How does a protein grip a surface that is both oily and acidic? The site on this target, an acyl carrier protein from Streptomycetaceae, sets exposed hydrophobic side chains among aspartates and glutamates. A binder has to cover the hydrophobic ones without stranding the nearby charges away from water.

Target sequence: MTDSHSVLFTDLRAILVEELRFPAAQITPTAPVHDLEFDSLARMELSVALEHRLGICVLPETLHAVETLHDIITLVQVAMTPSAPPAGDPE

Starting design, an 86-residue helical minibinder: SRLIRRTEALVAGVKDPEDRRILKFFYIDLLEETRKAERSKRARRRLKRFLRIAIVLAGAKAERSPAARTQLEIAELFFDYLDALD

Here is the predicted structure of the unmutated complex.
Amino acid sequence: MTDSHSVLFTDLRAILVEELRFPAAQITPTAPVHDLEFDSLARMELSVALEHRLGICVLPETLHAVETLHDIITLVQVAMTPSAPPAGDPE
Amino acid sequence: SRLIRRTEALVAGVKDPEDRRILKFFYIDLLEETRKAERSKRARRRLKRFLRIAIVLAGAKAERSPAARTQLEIAELFFDYLDALD
């Protein structure tokens, strides 16, 4: 992979659009999550999708603190790093 | 209520504190969404769709993980409750 950020964002966009049914036009790295109706069910759905598709654990409570979609990518990158702190804390 | 009491008993039976904390947050989120689902058929359909997926994923891990077994049981209780509202 020549750009892990771009690959991860492509995967995140697919989850948000296909599984959580967000509008594709709104899915950009700087998009504020508050514009996306990112409610508790959406956070649970994303947490499950991340586990299923990427094999990582990002708890819904951790997703509550994010402000942009880029923040979610940061959490995913941290969760994929073997010696990183647990993803249960805000970053 | 019977749903709340049964779910609390399941969470209390989990010995690992981190697993219990995660399950408690799962249960709290499910309660919030269930209240919406009682008032909206659209919310109920969406929550039931999520629970079907959660049941499959937890079920795949249940033989090797007491936490996943408990998550499965909680998800099934909530799904059955919502299904009865239909």

The binder faces the target with its second and third helices. Every structure and every effect on binding described here is computed, with none measured in the laboratory. Each design is made from, and compared with, the best one so far, called the baseline. All substitutions are in the binder.

## Design 1: position 46

Q: Does Arg46→Asn favour or disfavour predicted binding?

A: It disfavours binding. Arg46, in helix 3, forms salt bridges with target Asp39 and Glu45 and lies against target Leu41. Short, neutral asparagine probably cannot replace that combination of reach and charge, and the variant has no reliable bound arrangement.

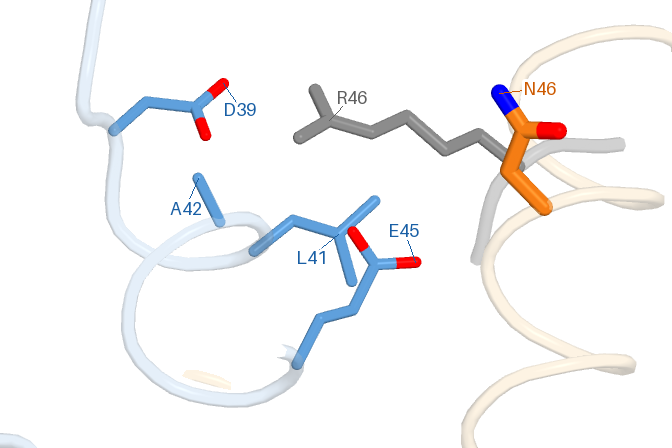
Arg46→Asn near target Asp39, Leu41, Ala42 and Glu45, with the old side chain gray, the new one orange and target residues blue. Dashes in these pictures mark polar contacts in a single prediction; the text counts only contacts that most of the models share.

## Design 2: position 22

Q: Is it true that Ile22→Val would leave predicted binding unaffected?

A: Yes, essentially. Ile22, in helix 2, rests on target Leu59, and so does valine. A branched hydrophobic side chain one carbon smaller apparently does the same job. With no clear gain, Ile22 stays.

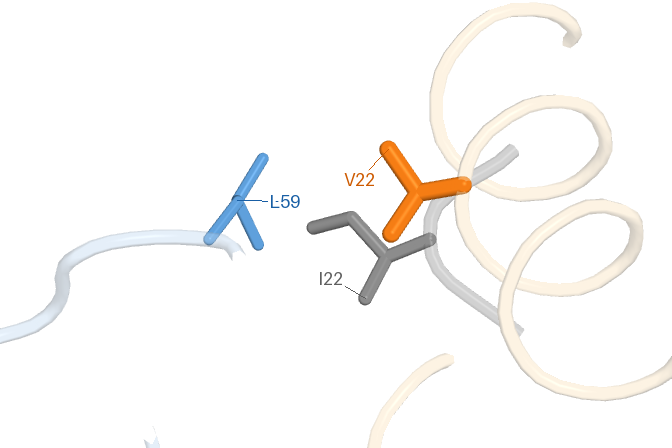
Ile22→Val beside target Leu59.

## Design 3: position 47

Q: Judge the Leu47→Val variant: does predicted binding drop?

A: No, it holds steady. Leu47, in helix 3, only grazes target Leu41. Valine makes fuller contact with it but brings no clear benefit, suggesting that this position is peripheral. The baseline keeps leucine.

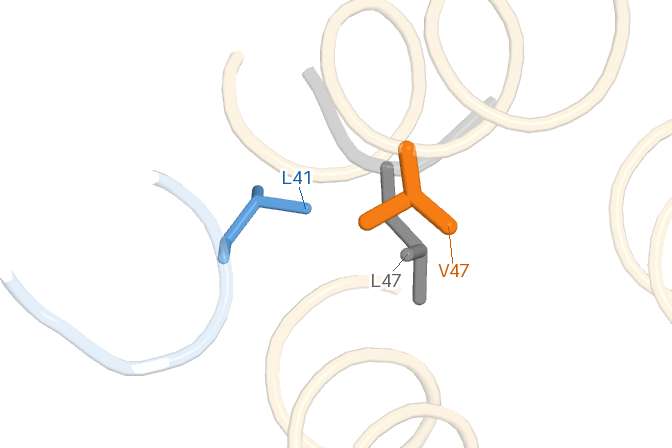
Leu47→Val beside target Leu41.

## Design 4: position 25

Q: How would Phe25→Asn change the modelled interaction?

A: It would strengthen it. Phe25, in helix 2, presses a nonpolar ring against target Glu61, whereas asparagine hydrogen-bonds to that residue. An amide is plausibly a better neighbour for a carboxylate. Binder Phe26 also gains contact with target Met44, and binder Lys36 pairs with target Asp39. This design becomes the baseline.

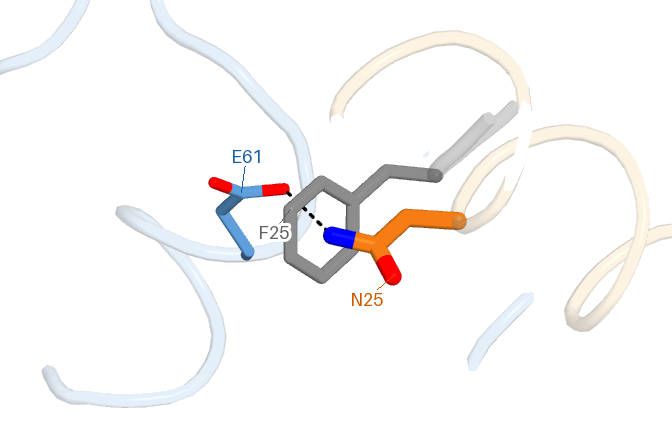
Phe25→Asn beside target Glu61.

## Design 5: position 77

Q: I need a binder at least as good as the baseline. Is Leu77→Ala predicted to clear that bar?

A: Yes, it roughly matches it. Position 77 is in helix 4, where neither side chain makes lasting contact with the target. The substitution is not carried forward.

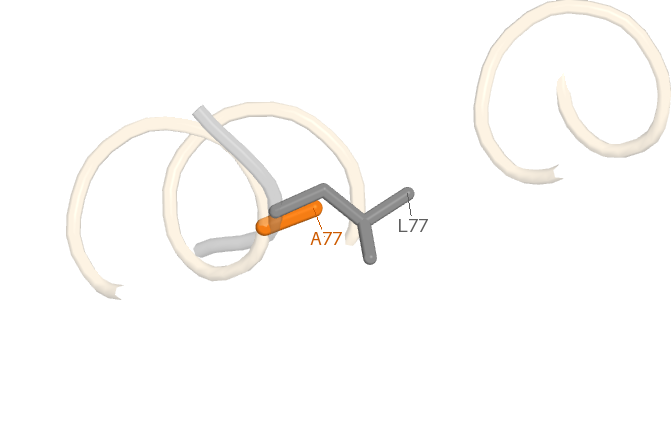
Leu77→Ala, with no target residue close enough to be drawn.

## Design 6: position 46

Q: Comment on whether Arg46→His favours or disfavours predicted binding.

A: It strongly disfavours binding. In this baseline, Arg46 lies on target Leu41 and pairs with target Glu45; with histidine, no dependable pose emerges. Histidine is shorter and mostly uncharged at neutral pH, so it likely shares asparagine's shortcomings.

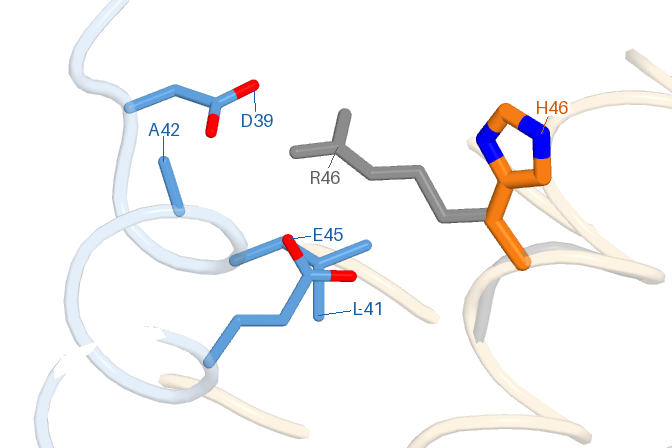
Arg46→His laid onto the earlier design's pose, near target Asp39, Leu41, Ala42 and Glu45.

## Design 7: positions 22, 26 and 50

Q: Would Ile22→Leu/Phe26→Leu/Phe50→Leu leave predicted binding unaffected?

A: No, binding would drop. Leu22 still meets target Leu59, but Leu26 only brushes target Met44 and Pro60, where Phe26 sits firmly on Met44. In helix 3, Phe50 spans target Leu41, Met44, Glu45 and Val48, while Leu50 misses Leu41. Binder Glu33 gains contact with target Met44 but loses its hydrogen bond to the Leu41 backbone, and the salt bridge from binder Lys36 disappears.

Smaller side chains probably cover the hydrophobic patch less well, though no single substitution can be blamed.

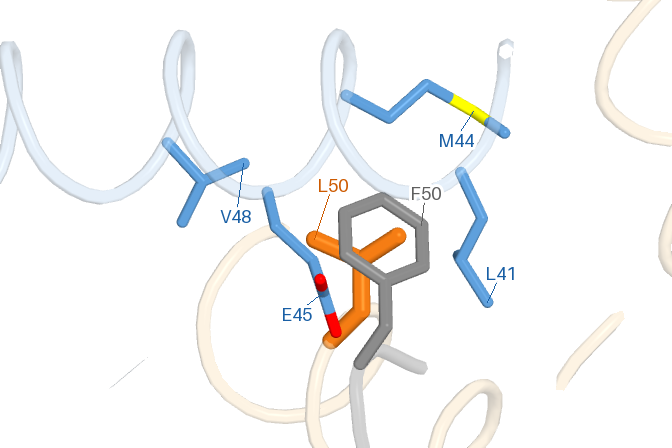
Phe50→Leu among target Leu41, Met44, Glu45 and Val48.

## Design 8: position 50

Q: Judge the Phe50→Asn variant: does predicted binding drop?

A: Yes, sharply. The ring that covers target Leu41, Met44, Glu45 and Val48 gives way to a small polar amide, and the binder finds no convincing placement. The same exchange helps at position 25, beside a glutamate, but here it probably removes the hydrophobic centre of the interface.

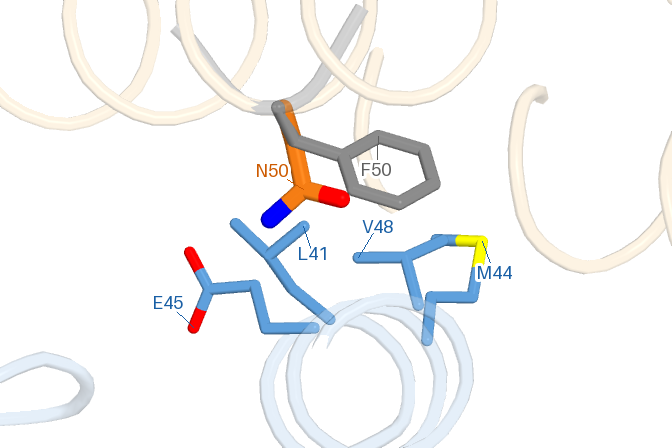
Phe50→Asn laid onto the earlier design's pose, among target Leu41, Met44, Glu45 and Val48.

## Design 9: positions 30, 47 and 50

Q: How would Leu30→Met/Leu47→Tyr/Phe50→Lys change the modelled interaction?

A: It would weaken it greatly, leaving no trustworthy pose. In the baseline, Leu30 in helix 2 touches target Met44, Leu47 skims target Leu41, and Phe50 contacts both. A charged lysine on this oily patch is the likeliest culprit, given design 8, but the other two substitutions may contribute.

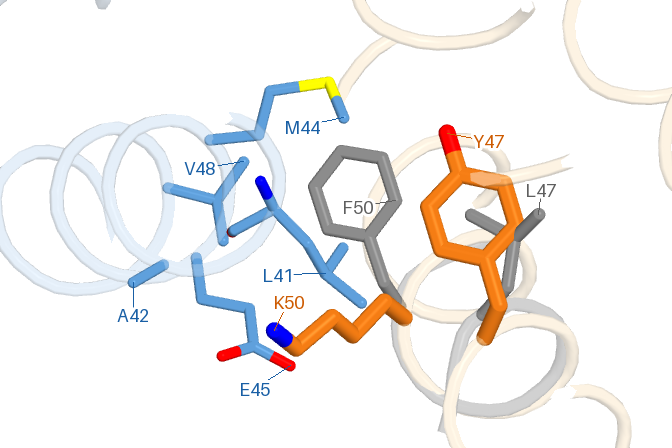
Phe50→Lys and Leu47→Tyr laid onto the earlier design's pose, near target Leu41, Ala42, Met44, Glu45 and Val48.

## Design 10: positions 21, 29 and 36

Q: Is Arg21→His/Asp29→His/Lys36→Tyr expected to be at least as good as the baseline?

A: No, it falls far short, with no reliable bound arrangement. All three positions are in helix 2. Binder Arg21 pairs with target Glu61 and Asp89, binder Lys36 pairs with target Asp39, and binder Asp29 rests against target Met44. Removing two positive charges and placing a ring at position 29 could each be costly, and their effects cannot be separated.

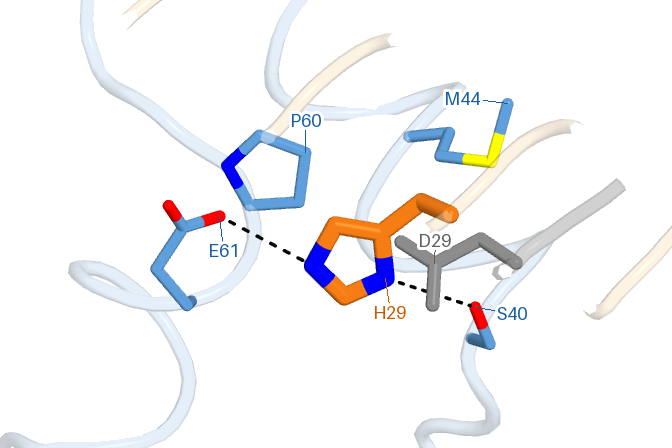
Asp29→His near target Ser40, Met44, Pro60 and Glu61.

## Design 11: position 22

Q: Does Ile22→Gly favour or disfavour predicted binding?

A: It disfavours binding. Glycine has no side chain to lay on target Leu59. Binder Arg21 also loses its salt bridge to target Glu61, and binder Phe26 and Leu30 come off target Met44. Since valine is tolerated, some hydrophobic bulk here seems to hold helix 2 in place; glycine may also loosen the helix itself.

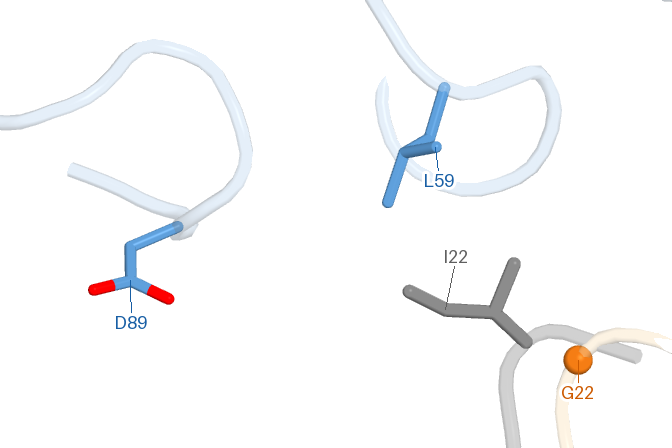
Ile22→Gly near target Leu59 and Asp89.

## Design 12: positions 7, 24 and 57

Q: Is it true that Thr7→Gly/Lys24→Met/Leu57→Arg would leave predicted binding unaffected?

A: No, binding would rise. Positions 7 and 24, in helices 1 and 2, have no persistent target contact before or after. In helix 3, Leu57 touches only target Val48 in this baseline, while arginine reaches His52 as well. Its long chain may preserve the packing while its charge suits an acidic target, but it is not tested alone.

The gain comes despite the loss of binder Lys36's salt bridge and a close approach of binder Arg49 to the like-charged target Arg21. All three substitutions enter the baseline.

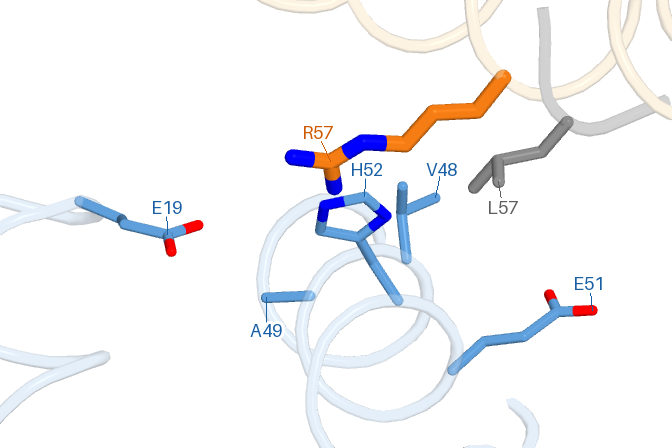
Leu57→Arg near target Glu19, Val48, Ala49, Glu51 and His52.

## Design 13: positions 30, 50 and 57

Q: Judge the Leu30→Tyr/Phe50→Asn/Arg57→Ser variant: does predicted binding drop?

A: Yes, steeply, and no credible pose remains. The replaced residues all meet the target's hydrophobic patch: Leu30 at Met44, Phe50 from Leu41 to Val48, and Arg57 at Val48 and His52. Phe50→Asn alone causes a large loss in design 8, so this result says little about the other two.

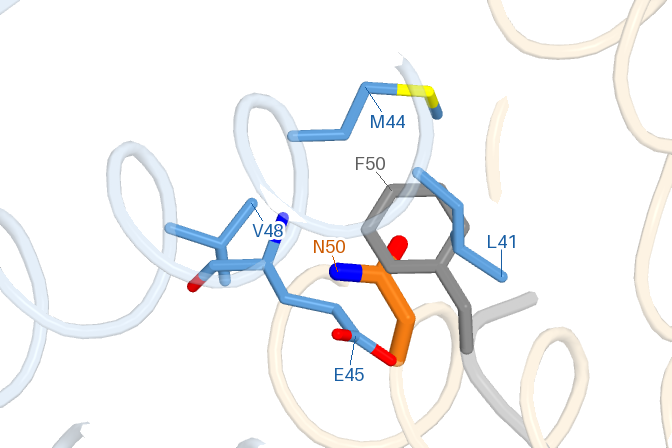
Phe50→Asn among target Leu41, Met44, Glu45 and Val48.

## Design 14: position 33

Q: How would Glu33→Arg change the modelled interaction?

A: It would weaken it severely. Glu33, in helix 2, lies against target Leu41 and close to the like-charged target Asp39. Reversing its charge might look attractive, yet the arginine variant has no dependable pose.

In the starting design, Glu33 hydrogen-bonds to target Ser40 and the Leu41 backbone. A carboxylate may suit the start of that target helix, where backbone NH groups are exposed, better than a bulky cation does.

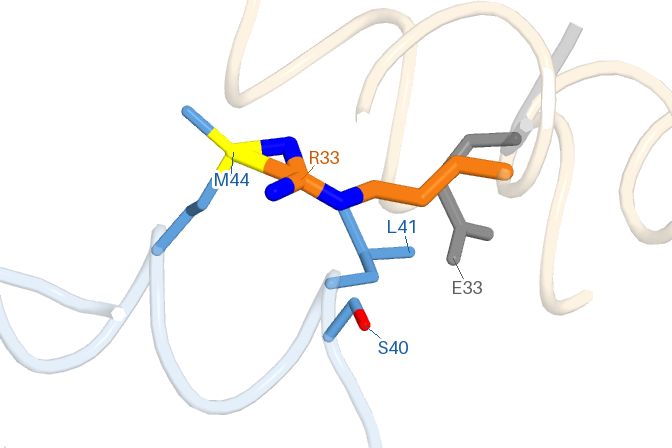
Glu33→Arg near target Ser40, Leu41 and Met44.

## Design 15: position 49

Q: I need a binder at least as good as the baseline. Is Arg49→Tyr predicted to qualify?

A: No, it falls short. Tyrosine ends the like-charge encounter between Arg49, in helix 3, and target Arg21, but makes no stable contact itself. Binder Lys36 and Arg57 even gain salt bridges, to target Asp39 and Glu51, so the contacts do not explain the loss. Perhaps arginine's attraction to nearby target Glu19 and Glu45 outweighs the repulsion.

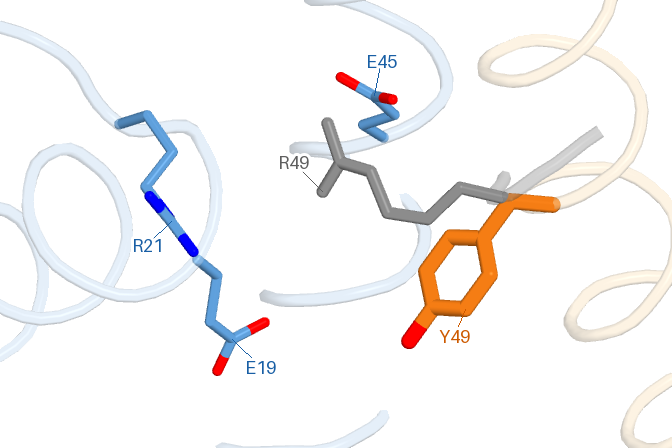
Arg49→Tyr near target Glu19, Arg21 and Glu45.

## Design 16: position 29

Q: Comment on whether Asp29→Tyr favours or disfavours predicted binding.

A: It heavily disfavours binding. Asp29 touches only target Met44, whereas tyrosine also reaches Ser40 and Pro60. Binder Lys36 and Arg49 gain hydrogen bonds, but binder Arg46 loses its bridge to target Glu45, and binder Arg57 nears the like-charged target Arg53. The ring may wedge the partners out of alignment, which would also fit design 10. More contact need not mean a better fit.

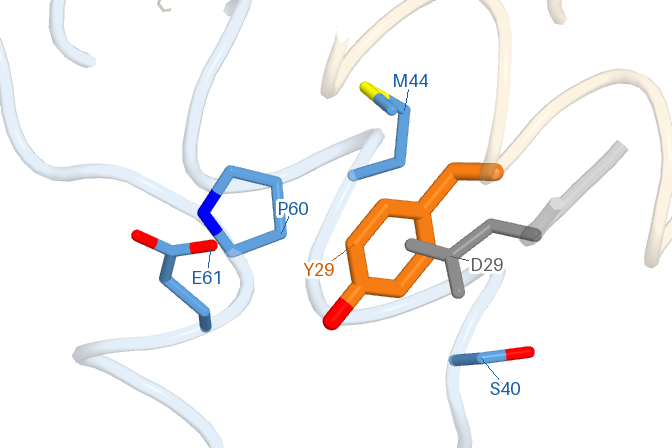
Asp29→Tyr near target Ser40, Met44, Pro60 and Glu61.

## Design 17: position 60

Q: Would Ala60→Glu leave predicted binding unaffected?

A: No, binding would rise. Ala60, in helix 3, has no regular contact with the target, and glutamate only just reaches target His52. Elsewhere, binder Arg42 pairs with target Glu37 and binder Arg49 hydrogen-bonds to the target Glu19 backbone, while binder Arg46 loses its bridge to target Glu45. So light a touch hardly explains the gain, which may be indirect. Glu60 joins the baseline.

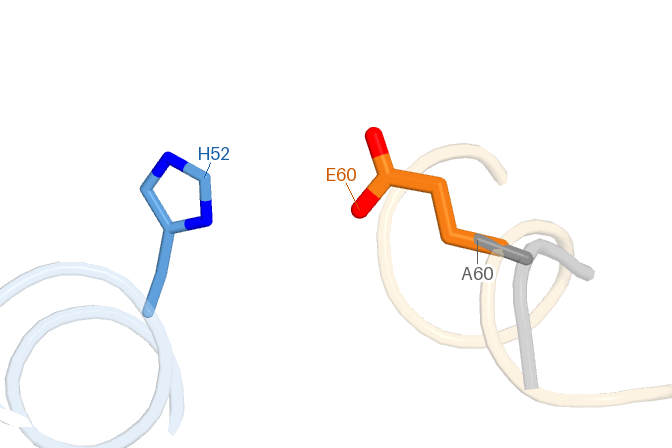
Ala60→Glu beside target His52.

## Design 18: position 61

Q: Judge the Lys61→Glu variant: does predicted binding drop?

A: Yes, it drops. Lys61, in helix 3, forms a salt bridge with target Glu51. Glutamate loses that contact and is probably repelled by its former partner. Binder Arg46 regains its bridge to target Glu45, but this does not compensate.

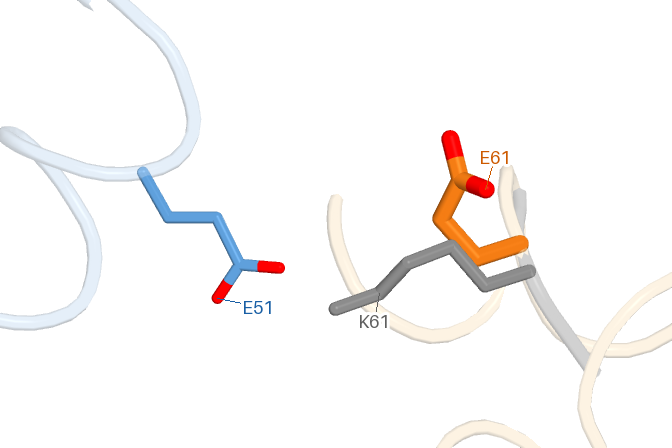
Lys61→Glu beside target Glu51.

## Design 19: position 47

Q: How would Leu47→Gln change the modelled interaction?

A: It likely wouldn't change it. Glutamine, like leucine, makes only glancing contact with target Leu41. Together with the valine result, this suggests that little depends on hydrophobicity here. Leu47 stays.

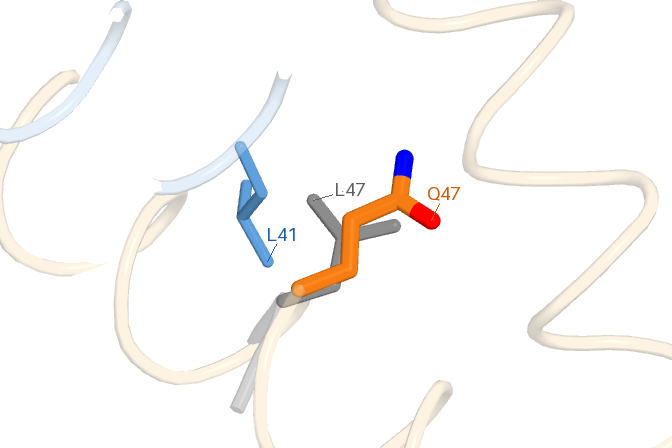
Leu47→Gln beside target Leu41.

## What this target wants

The best overall is design 17, which carries Thr7→Gly/Lys24→Met/Phe25→Asn/Leu57→Arg/Ala60→Glu. It is predicted to bind far better than the starting design, and its interface is modelled with confidence.

Final sequence: SRLIRRGEALVAGVKDPEDRRILMNFYIDLLEETRKAERSKRARRRLKRFLRIAIVRAGEKAERSPAARTQLEIAELFFDYLDALD

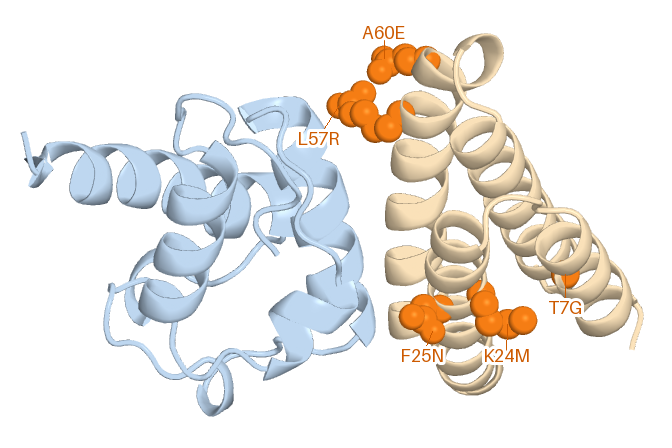
The final complex, with the target pale blue, the binder pale orange and side chains that differ from the start as orange spheres.

The predictions favour a well-covered hydrophobic centre. Binder Phe50 spans target Leu41, Met44, Glu45 and Val48, with binder Phe26 and Leu30 also on Met44. Binder position 22 needs a hydrophobic side chain, such as isoleucine or valine, for target Leu59.

Around that centre, they favour long, positive side chains. In the final model, binder Arg21 pairs with target Glu61, Arg42 with Glu37, Arg46 with Asp39, Arg49 with Glu45 and Lys61 with Glu51. Binder Arg57 lies across target Val48 and hydrogen-bonds to His52, though its own contribution is not isolated. Positive charge is not a universal answer: the binder does best with Glu33 beside target Ser40, a compact Asp29, polar Asn25 and Glu60. Positions 47 and 77 tolerate the replacements tried.

The predictions argue against a small polar residue at binder position 50, a short neutral one at 46, glycine at 22, a large ring at 29, tyrosine at 49, and charge reversal at 33 or 61.